Nanobody designs against a DUF1499 domain-containing protein

Target, from Candidatus Scalindua sp.: MAINRRLVRSCCGRKNFFFETEKPIRKFQLPILERAGYTAPKNFYVAGIFYVRGHDVIATSSYGTTRISVHCHGADCENKLNEFEKVLEEAINTDKHPDSK

Starting binder: QVQLQESGGGLVQAGGSLRLSCAASGSISDLDPLTWYRQAPGKQREWVATMFPFGNLKYASSVEGRFTLSRDNAKNTVYLQMNSLKPEDTAVYYCNLETDYGQYWGQGTQVTVSS

The two are predicted to dock like this:
């Protein structure tokens, strides 16, 4: 597994985890997350902040790092976090520029 | 629709402190990031600090260790405590709320740090 999930805090009916990756998340990998329904607002992208939200999941970090704070809210968070982890793993394991960009 | 109002700006000598406030017209969701940006004359708007959900705070490297975010939920207000101010911190400071429906901006508050 390329991702280690660790529960950090459960407060106010919400859960927060660190997802620790073997490879850093990079800007060119973002389209993989976007195609899976995780939105990255442009203002955070241009600031160099990794921030995505979708499917009741919010993930935050800095591009180029290996620790991602992941928060899930709403129902069925076990499945939603598992789906996010799967997509994140696909993204971090994409090592080349998938386009000529 | 949320309206944001910044306050607490002013003129201060280098090494001084100010506390900025961003008050919202209604409840601020814990799921919506609240960000401080600043813009000096003739420069692009610069990210300063963001309060992410579940108390996850991030700061620009230029202000980390000097600026501190905090929140008063009873007042629907987020604060930016600015210590050890430098002339380079002179700017109009804006708060921003990022939601699923778009962004909301305050009008800005001027901070001027004299040398």
């Amino acid at each position: 597994m390329a991702i280690n999930r660790r529960l950090v805090r459960s407060c106010c009916g919400r859960k927060n985890f660190f997802f620790e990756t073997e490879k850093p998340i990079r800007k060119f990998q973002l389209p993989i997350l976007e195609r899976a329904g995780y939105t990255a607002p442009k203002n955070f992208y241009v600031a160099g902040i990794f921030y995505v939200r979708g499917h009741d999941v919010i993930a935050t970090s800095s591009y180029g790092t290996t620790r991602i704070s992941v928060h899930c809210h709403g129902a069925d968070c076990e499945n939603k976090l598992n789906e996010f982890e799967k997509v994140l793993e696909e993204a971090i394991n994409t090592d080349k520029h998938p386009d000529s960009k | 629709q949320v309206q944001l109002q910044e306050s607490g700006g002013g003129l201060v000598q280098a090494g001084g402190s100010l506390r900025l406030s961003c008050a919202a017209s209604g409840s601020i969701s814990d799921l919506d990031p609240l960000t401080w940006y600043r813009q000096a004359p003739g420069k692009q708007r610069e990210w300063v600090a963001t309060m992410f959900p579940f108390g996850n705070l991030k700061y620009a490297s230029s202000v980390e260790g000097r600026f501190t975010l905090s929140r008063d939920n009873a007042k629907n207000t987020v604060y930016l405590q600015m210590n050890s101010l430098k002339p380079e911190d002179t700017a109009v400071y804006y708060c921003n709320l990022e939601t699923d429906y778009g962004q909301y901006w305050g009008q800005g508050t001027q901070v001027t740090v004299s040398s």

The site is mostly strand surface, with a hydrophobic patch at target F44, I49 and Y51 and positive charge at target R14 and R53. The binder meets the patch with P33, T50 and F52, and the arginines with D30, D32 and D100. Numbering is sequential along each chain, not by an antibody scheme. All structures and binding outcomes here are computed, not measured. Each round changes the parent, the best binder so far.

Round 1. P33→E and E98→K replace a CDR1 proline lying against target F44 and Y51 and a CDR3 glutamate against target P41 and F44. The variant is predicted to perform far worse than the parent. No reliable pose emerges, perhaps because a charge at 33 suits the aromatic patch poorly.

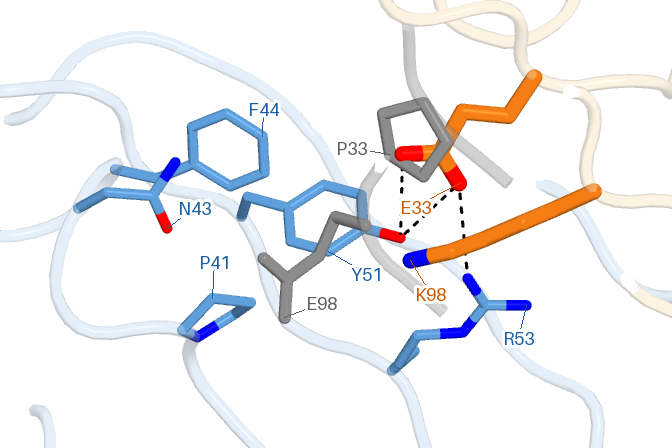
P33→E and E98→K near target P41, F44 and Y51, with old side chains gray, new ones orange and target residues blue. Each close-up shows one of several predicted models, with close polar atoms joined by dashes; the description keeps to bonds found in a majority of the models.

Round 2. D30→G, L31→F, F54→R and E98→R come together. D30 pairs with target R14, L31 packs against target R14, I58 and H73, F54 touches target N16, and E98 target P41 and F44. My prediction is that the set greatly weakens binding. The pose is uncertain; trading acids for positive charge near target arginines is a plausible cause.

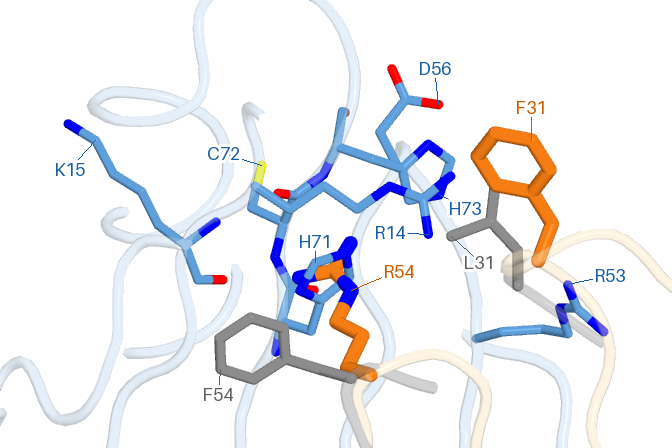
L31→F and F54→R, laid onto the parent's pose, near target R14, R53 and H73.

Round 3. F52→L shrinks a CDR2 side chain that contacts target F44, I49, Y51 and T60. Note on this change: predicted binding goes up. Leucine keeps only target I49, but binder L31 gains a backbone hydrogen bond to target Y51 and binder T50 reaches target I49. Less bulk may let the neighbors settle. F52→L is carried forward.

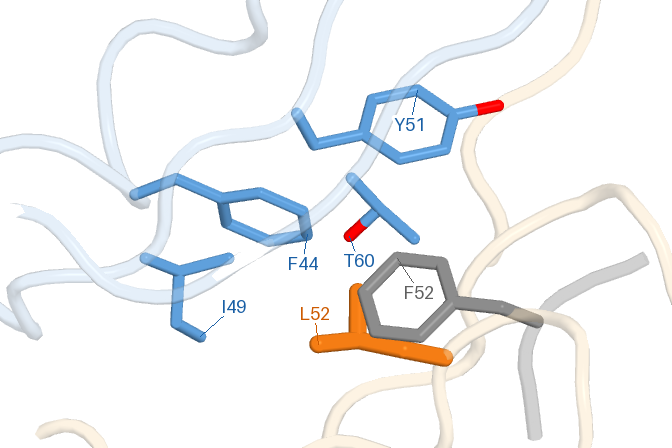
F52→L beside target F44, I49, Y51 and T60.

Round 4. The changes are S29→M, L31→R, D32→L and E98→D. S29 grazes target R14, L31 contacts target Y51, I58 and H71, D32 pairs with target R53, and E98 touches target P41. Should these be made, recognition is expected to deteriorate. D98 gains a salt bridge to target R53 as L32 gives one up, and R31 sits near target R14, where repulsion is likely.

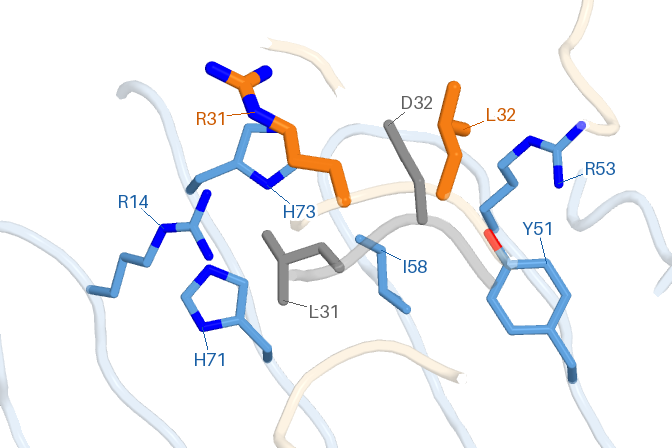
L31→R and D32→L near target R14, R53 and H73.

Round 5. S29→L, D30→P, D100→G and Q103→R replace a serine skimming target R14, the salt-bridge partners of target R14 and R53, and a glutamine without lasting contact. On the matter of this set, predicted binding suffers. Both bridges vanish, the likeliest cost, and R103 only brushes target K42.

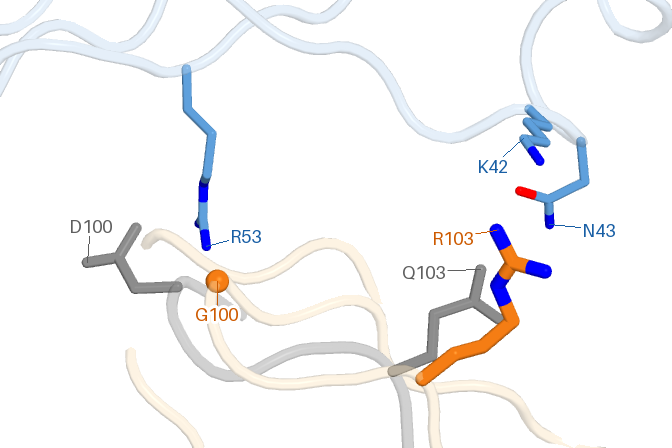
D100→G and Q103→R near target K42, N43 and R53.

Round 6. L52→G and D100→Y remove a leucine resting on target I49 and an acid paired with target R53. For this variant, computed affinity is greatly decreased relative to the parent. The model cannot place it confidently. Glycine may leave a cavity, and tyrosine cannot replace the charge.

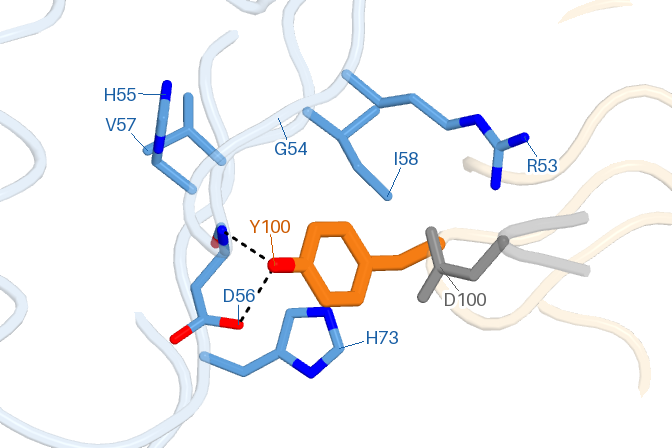
D100→Y near target R53, D56 and H73.

Round 7. D30→G and K58→N alter the partner of target R14 and a CDR2 lysine that lies on target I49 and hydrogen-bonds to target S62. Against the target, the variant is predicted to do far worse than the parent. No dependable pose is found. Glycine offers no charge, and asparagine may lack lysine's reach.

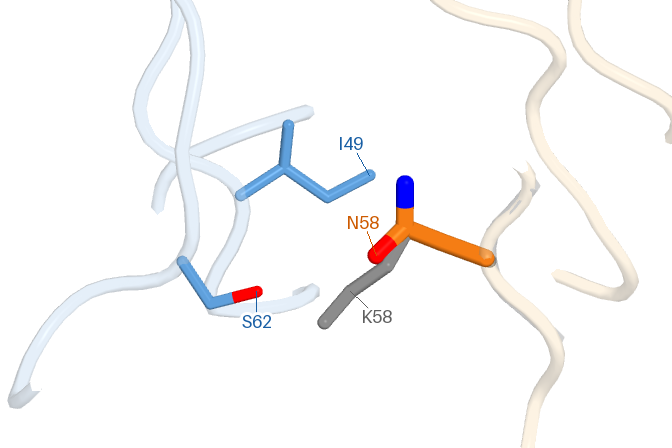
K58→N beside target I49 and S62.

Round 8. P53→S replaces a CDR2 proline nestled against target Y51 and T60. My guess from the model is that it sharply weakens binding. The pose becomes uncertain, suggesting that this parent relies on the ring's packing or stiffness.

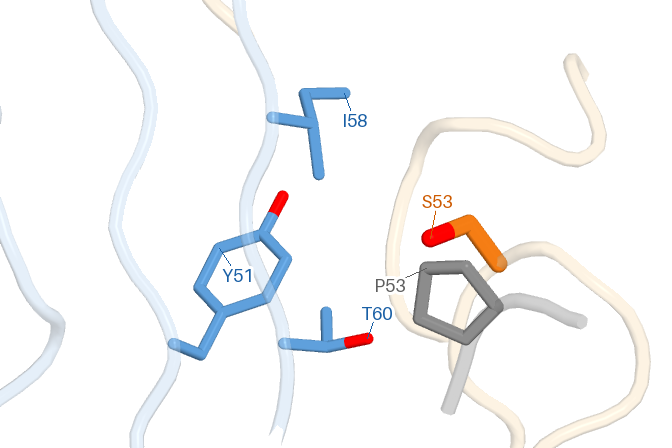
P53→S near target Y51, I58 and T60.

Round 9. E98→Y and Q103→E change CDR3, where E98 touches target P41 and Q103 makes no persistent contact. Note on the pair: modelled binding goes up. Y98 hydrogen-bonds to target T39, spreads over target A40, P41, Y51 and R53, and makes a backbone hydrogen bond with that arginine. E103 just grazes target P41. The ring's broad contact could explain the gain, though neither change is isolated. Both enter the parent.

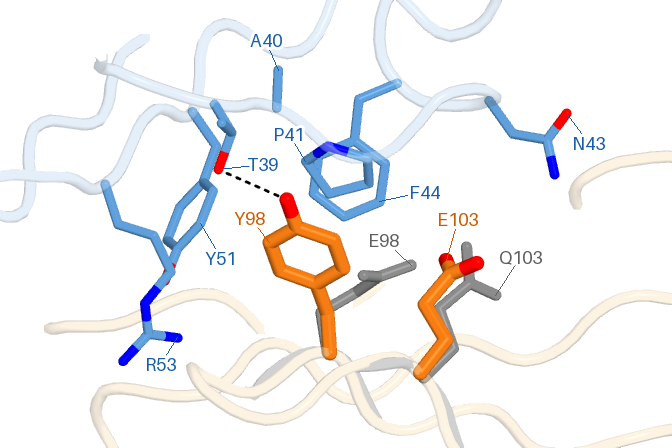
E98→Y and Q103→E near target T39, P41, Y51 and R53.

Round 10. The changes are D30→K, L31→V, L52→I and Y98→W. D30 pairs with target R14, L31 contacts target R14, Y51, I58 and H71, L52 touches target F44 and I49, and Y98 spans target T39 to P41, Y51 and R53. With these, recognition is expected to deteriorate badly. The salt bridge goes, W98 packs without tyrosine's hydrogen bonds, and binder F54 leaves target N16, T60 and S69. These losses probably add up.

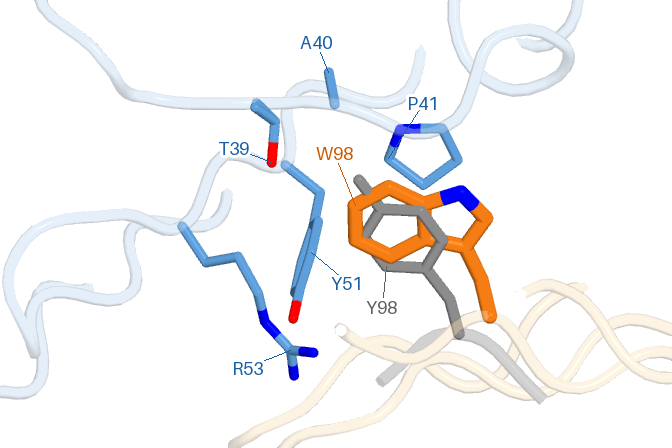
Y98→W beside target T39, P41, Y51 and R53.

Round 11. L31→I, T50→L, P53→M and Y98→I come together. L31 and Y98 sit as above, T50 rests on target F44 and I49, and P53 on target Y51. As for this set, predicted binding suffers. L50 keeps its partners, but I31 and M53 lose target Y51, and I98 packs only against target P41. Weaker coverage of that target tyrosine may contribute.

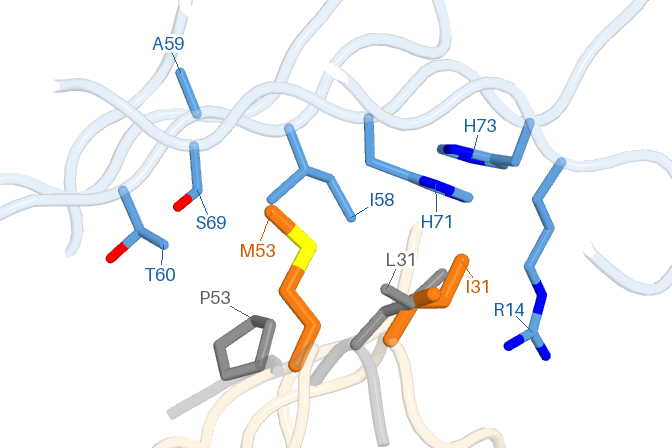
L31→I and P53→M near target I58, T60 and H71.

Round 12. Y98→H puts a smaller ring in place of the one spanning target T39 to P41, Y51 and R53. The variant's computed affinity is decreased relative to the parent. Histidine retains only target P41, apparently too short for the rest in this pose.

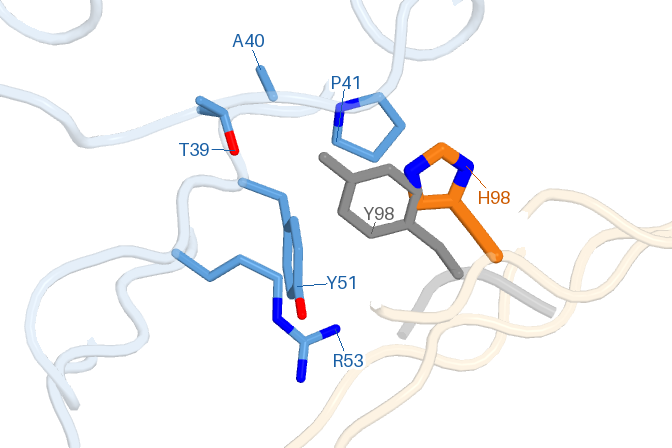
Y98→H beside target T39, P41, Y51 and R53.

Round 13. P53→S is tried on the current parent, whose proline touches target Y51. The variant is predicted to perform far worse. Serine hardly reaches target T60, and binder F54 slips off it, as might happen if CDR2 loosened.

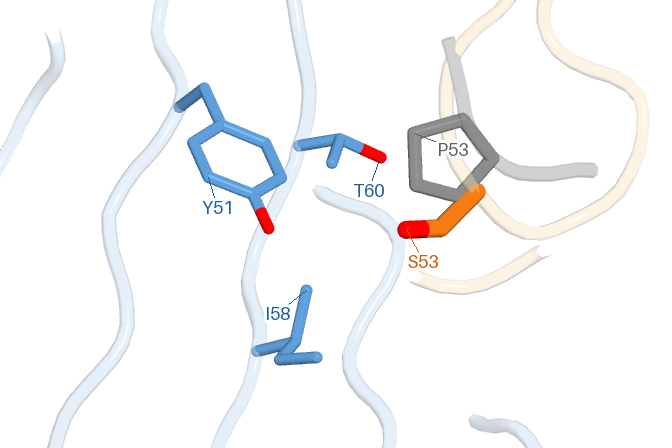
P53→S near target Y51, I58 and T60.

Round 14. P33→F and T50→W enlarge two residues on target F44, which also touch target Y51 and I49 respectively. My prediction is that the pair greatly weakens binding. No credible pose results; two large rings probably overcrowd the patch.

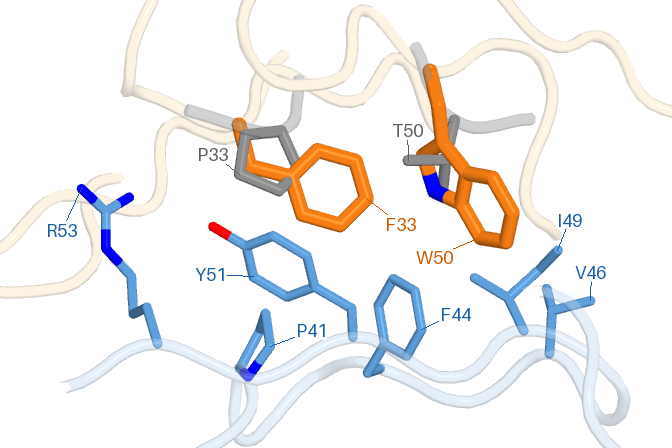
P33→F and T50→W near target F44, I49 and Y51.

Round 15. P33→V swaps the proline on target F44 and Y51 for a similarly sized side chain. Note on P33→V: predicted binding goes down. Valine keeps both partners, so its own contacts do not explain this. Nearby, binder Y37 loses its hydrogen bond to target N43, and binder L31's backbone bond moves from target Y51 to R53.

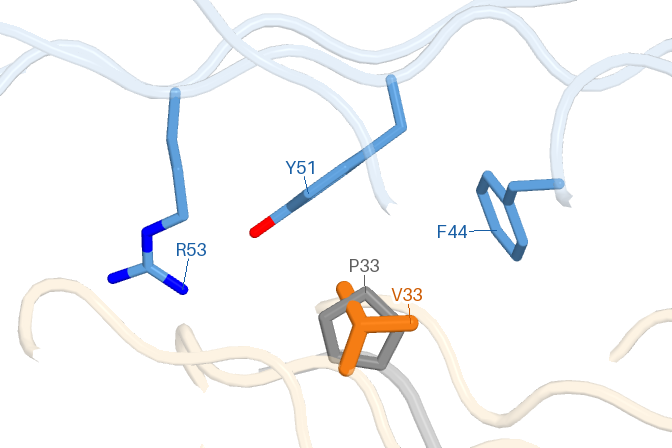
P33→V beside target F44, Y51 and R53.

Round 16. P33→V, P53→S, Y98→H and Y101→F are combined. Both prolines touch target Y51, P33 also target F44, Y98 spans target T39 to P41, Y51 and R53, and Y101 has no stable contact. Should all four be made, recognition is expected to improve greatly. The pose shifts: V33 keeps its partners, S53 hydrogen-bonds to target T60, and H98 packs against target P41, F44 and Y51. Binder D30 leaves target R14 for target S10 and C11, while F101 only skims target R53. Three of these changes fare worse alone, and the new pose may be what accommodates them. Y101→F is never tested alone, so its share is unknown. All four are carried forward.

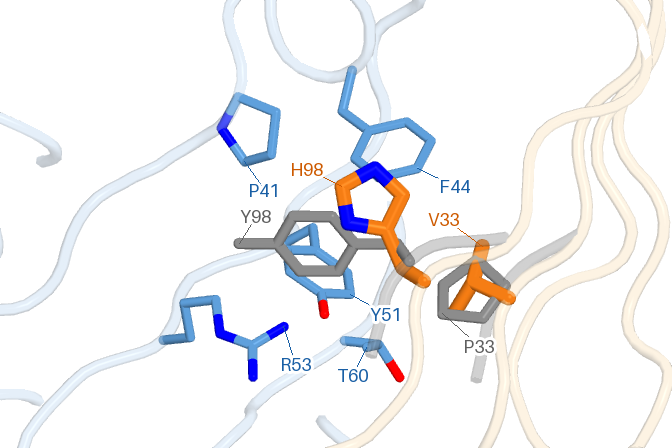
Y98→H and P33→V, with the old binder laid onto the new pose, near target P41, F44 and Y51.

Round 17. The changes are T35→I, L52→V, F54→H and F101→Y. T35 lightly touches target F44, L52 target I49, S61 and S62, and F101 target R53, while F54 covers target V8, S10, N16 and F18. On the matter of this set, predicted binding suffers heavily. I35 reaches target F44 and V46, and H54 and Y101 add hydrogen bonds to target N16 and H73. However, H54 loses target V8, binder V33 loses target F44, and binder W47 loses target I49. The lost hydrophobic packing may outweigh the gains.

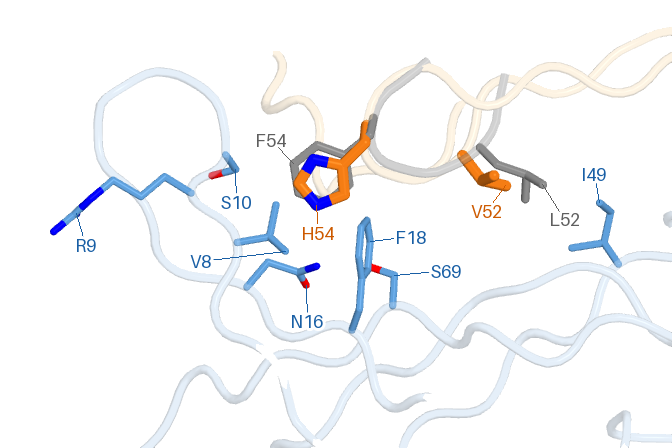
F54→H and L52→V near target V8, N16, F18 and I49.

The best design comes from round 16 and is confidently modelled, with far better predicted binding than the start. It carries P33→V, F52→L, P53→S, E98→H, Y101→F and Q103→E.

Final binder: QVQLQESGGGLVQAGGSLRLSCAASGSISDLDVLTWYRQAPGKQREWVATMLSFGNLKYASSVEGRFTLSRDNAKNTVYLQMNSLKPEDTAVYYCNLHTDFGEYWGQGTQVTVSS

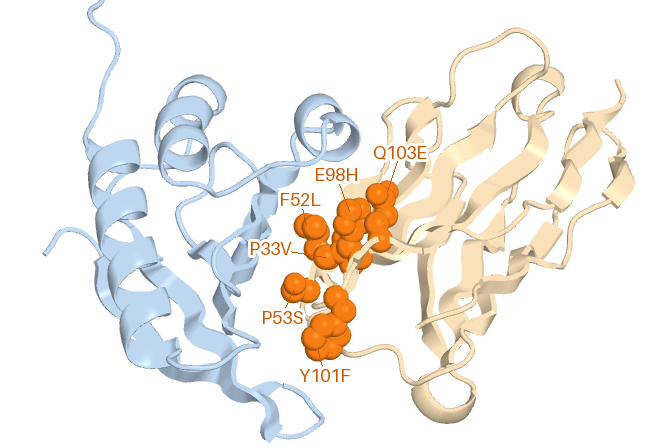
The final complex, target pale blue and binder pale orange, with side chains that differ from the start as orange spheres.

For this target, the predictions favor a compact nonpolar residue at binder 33 and a ring at 98 against target P41, F44 and Y51, with binder W47, T50 and K58 covering target I49. They prefer leucine to phenylalanine at 52. They also favor keeping binder L31 against target R14 and H71, and binder F54 over target V8 and F18. Aspartates suit binder 30 and 100: in the final pose, the first hydrogen-bonds to the backbone of target C11 and the second pairs with target R14.

Binder V33, S53 and H98 are favored only as a group with F101; otherwise the two prolines and Y98 do better. Judging from combined changes, the predictions discourage removing those aspartates, adding positive charge near the target's arginines, and putting charge at 33 or large rings at 33 and 50.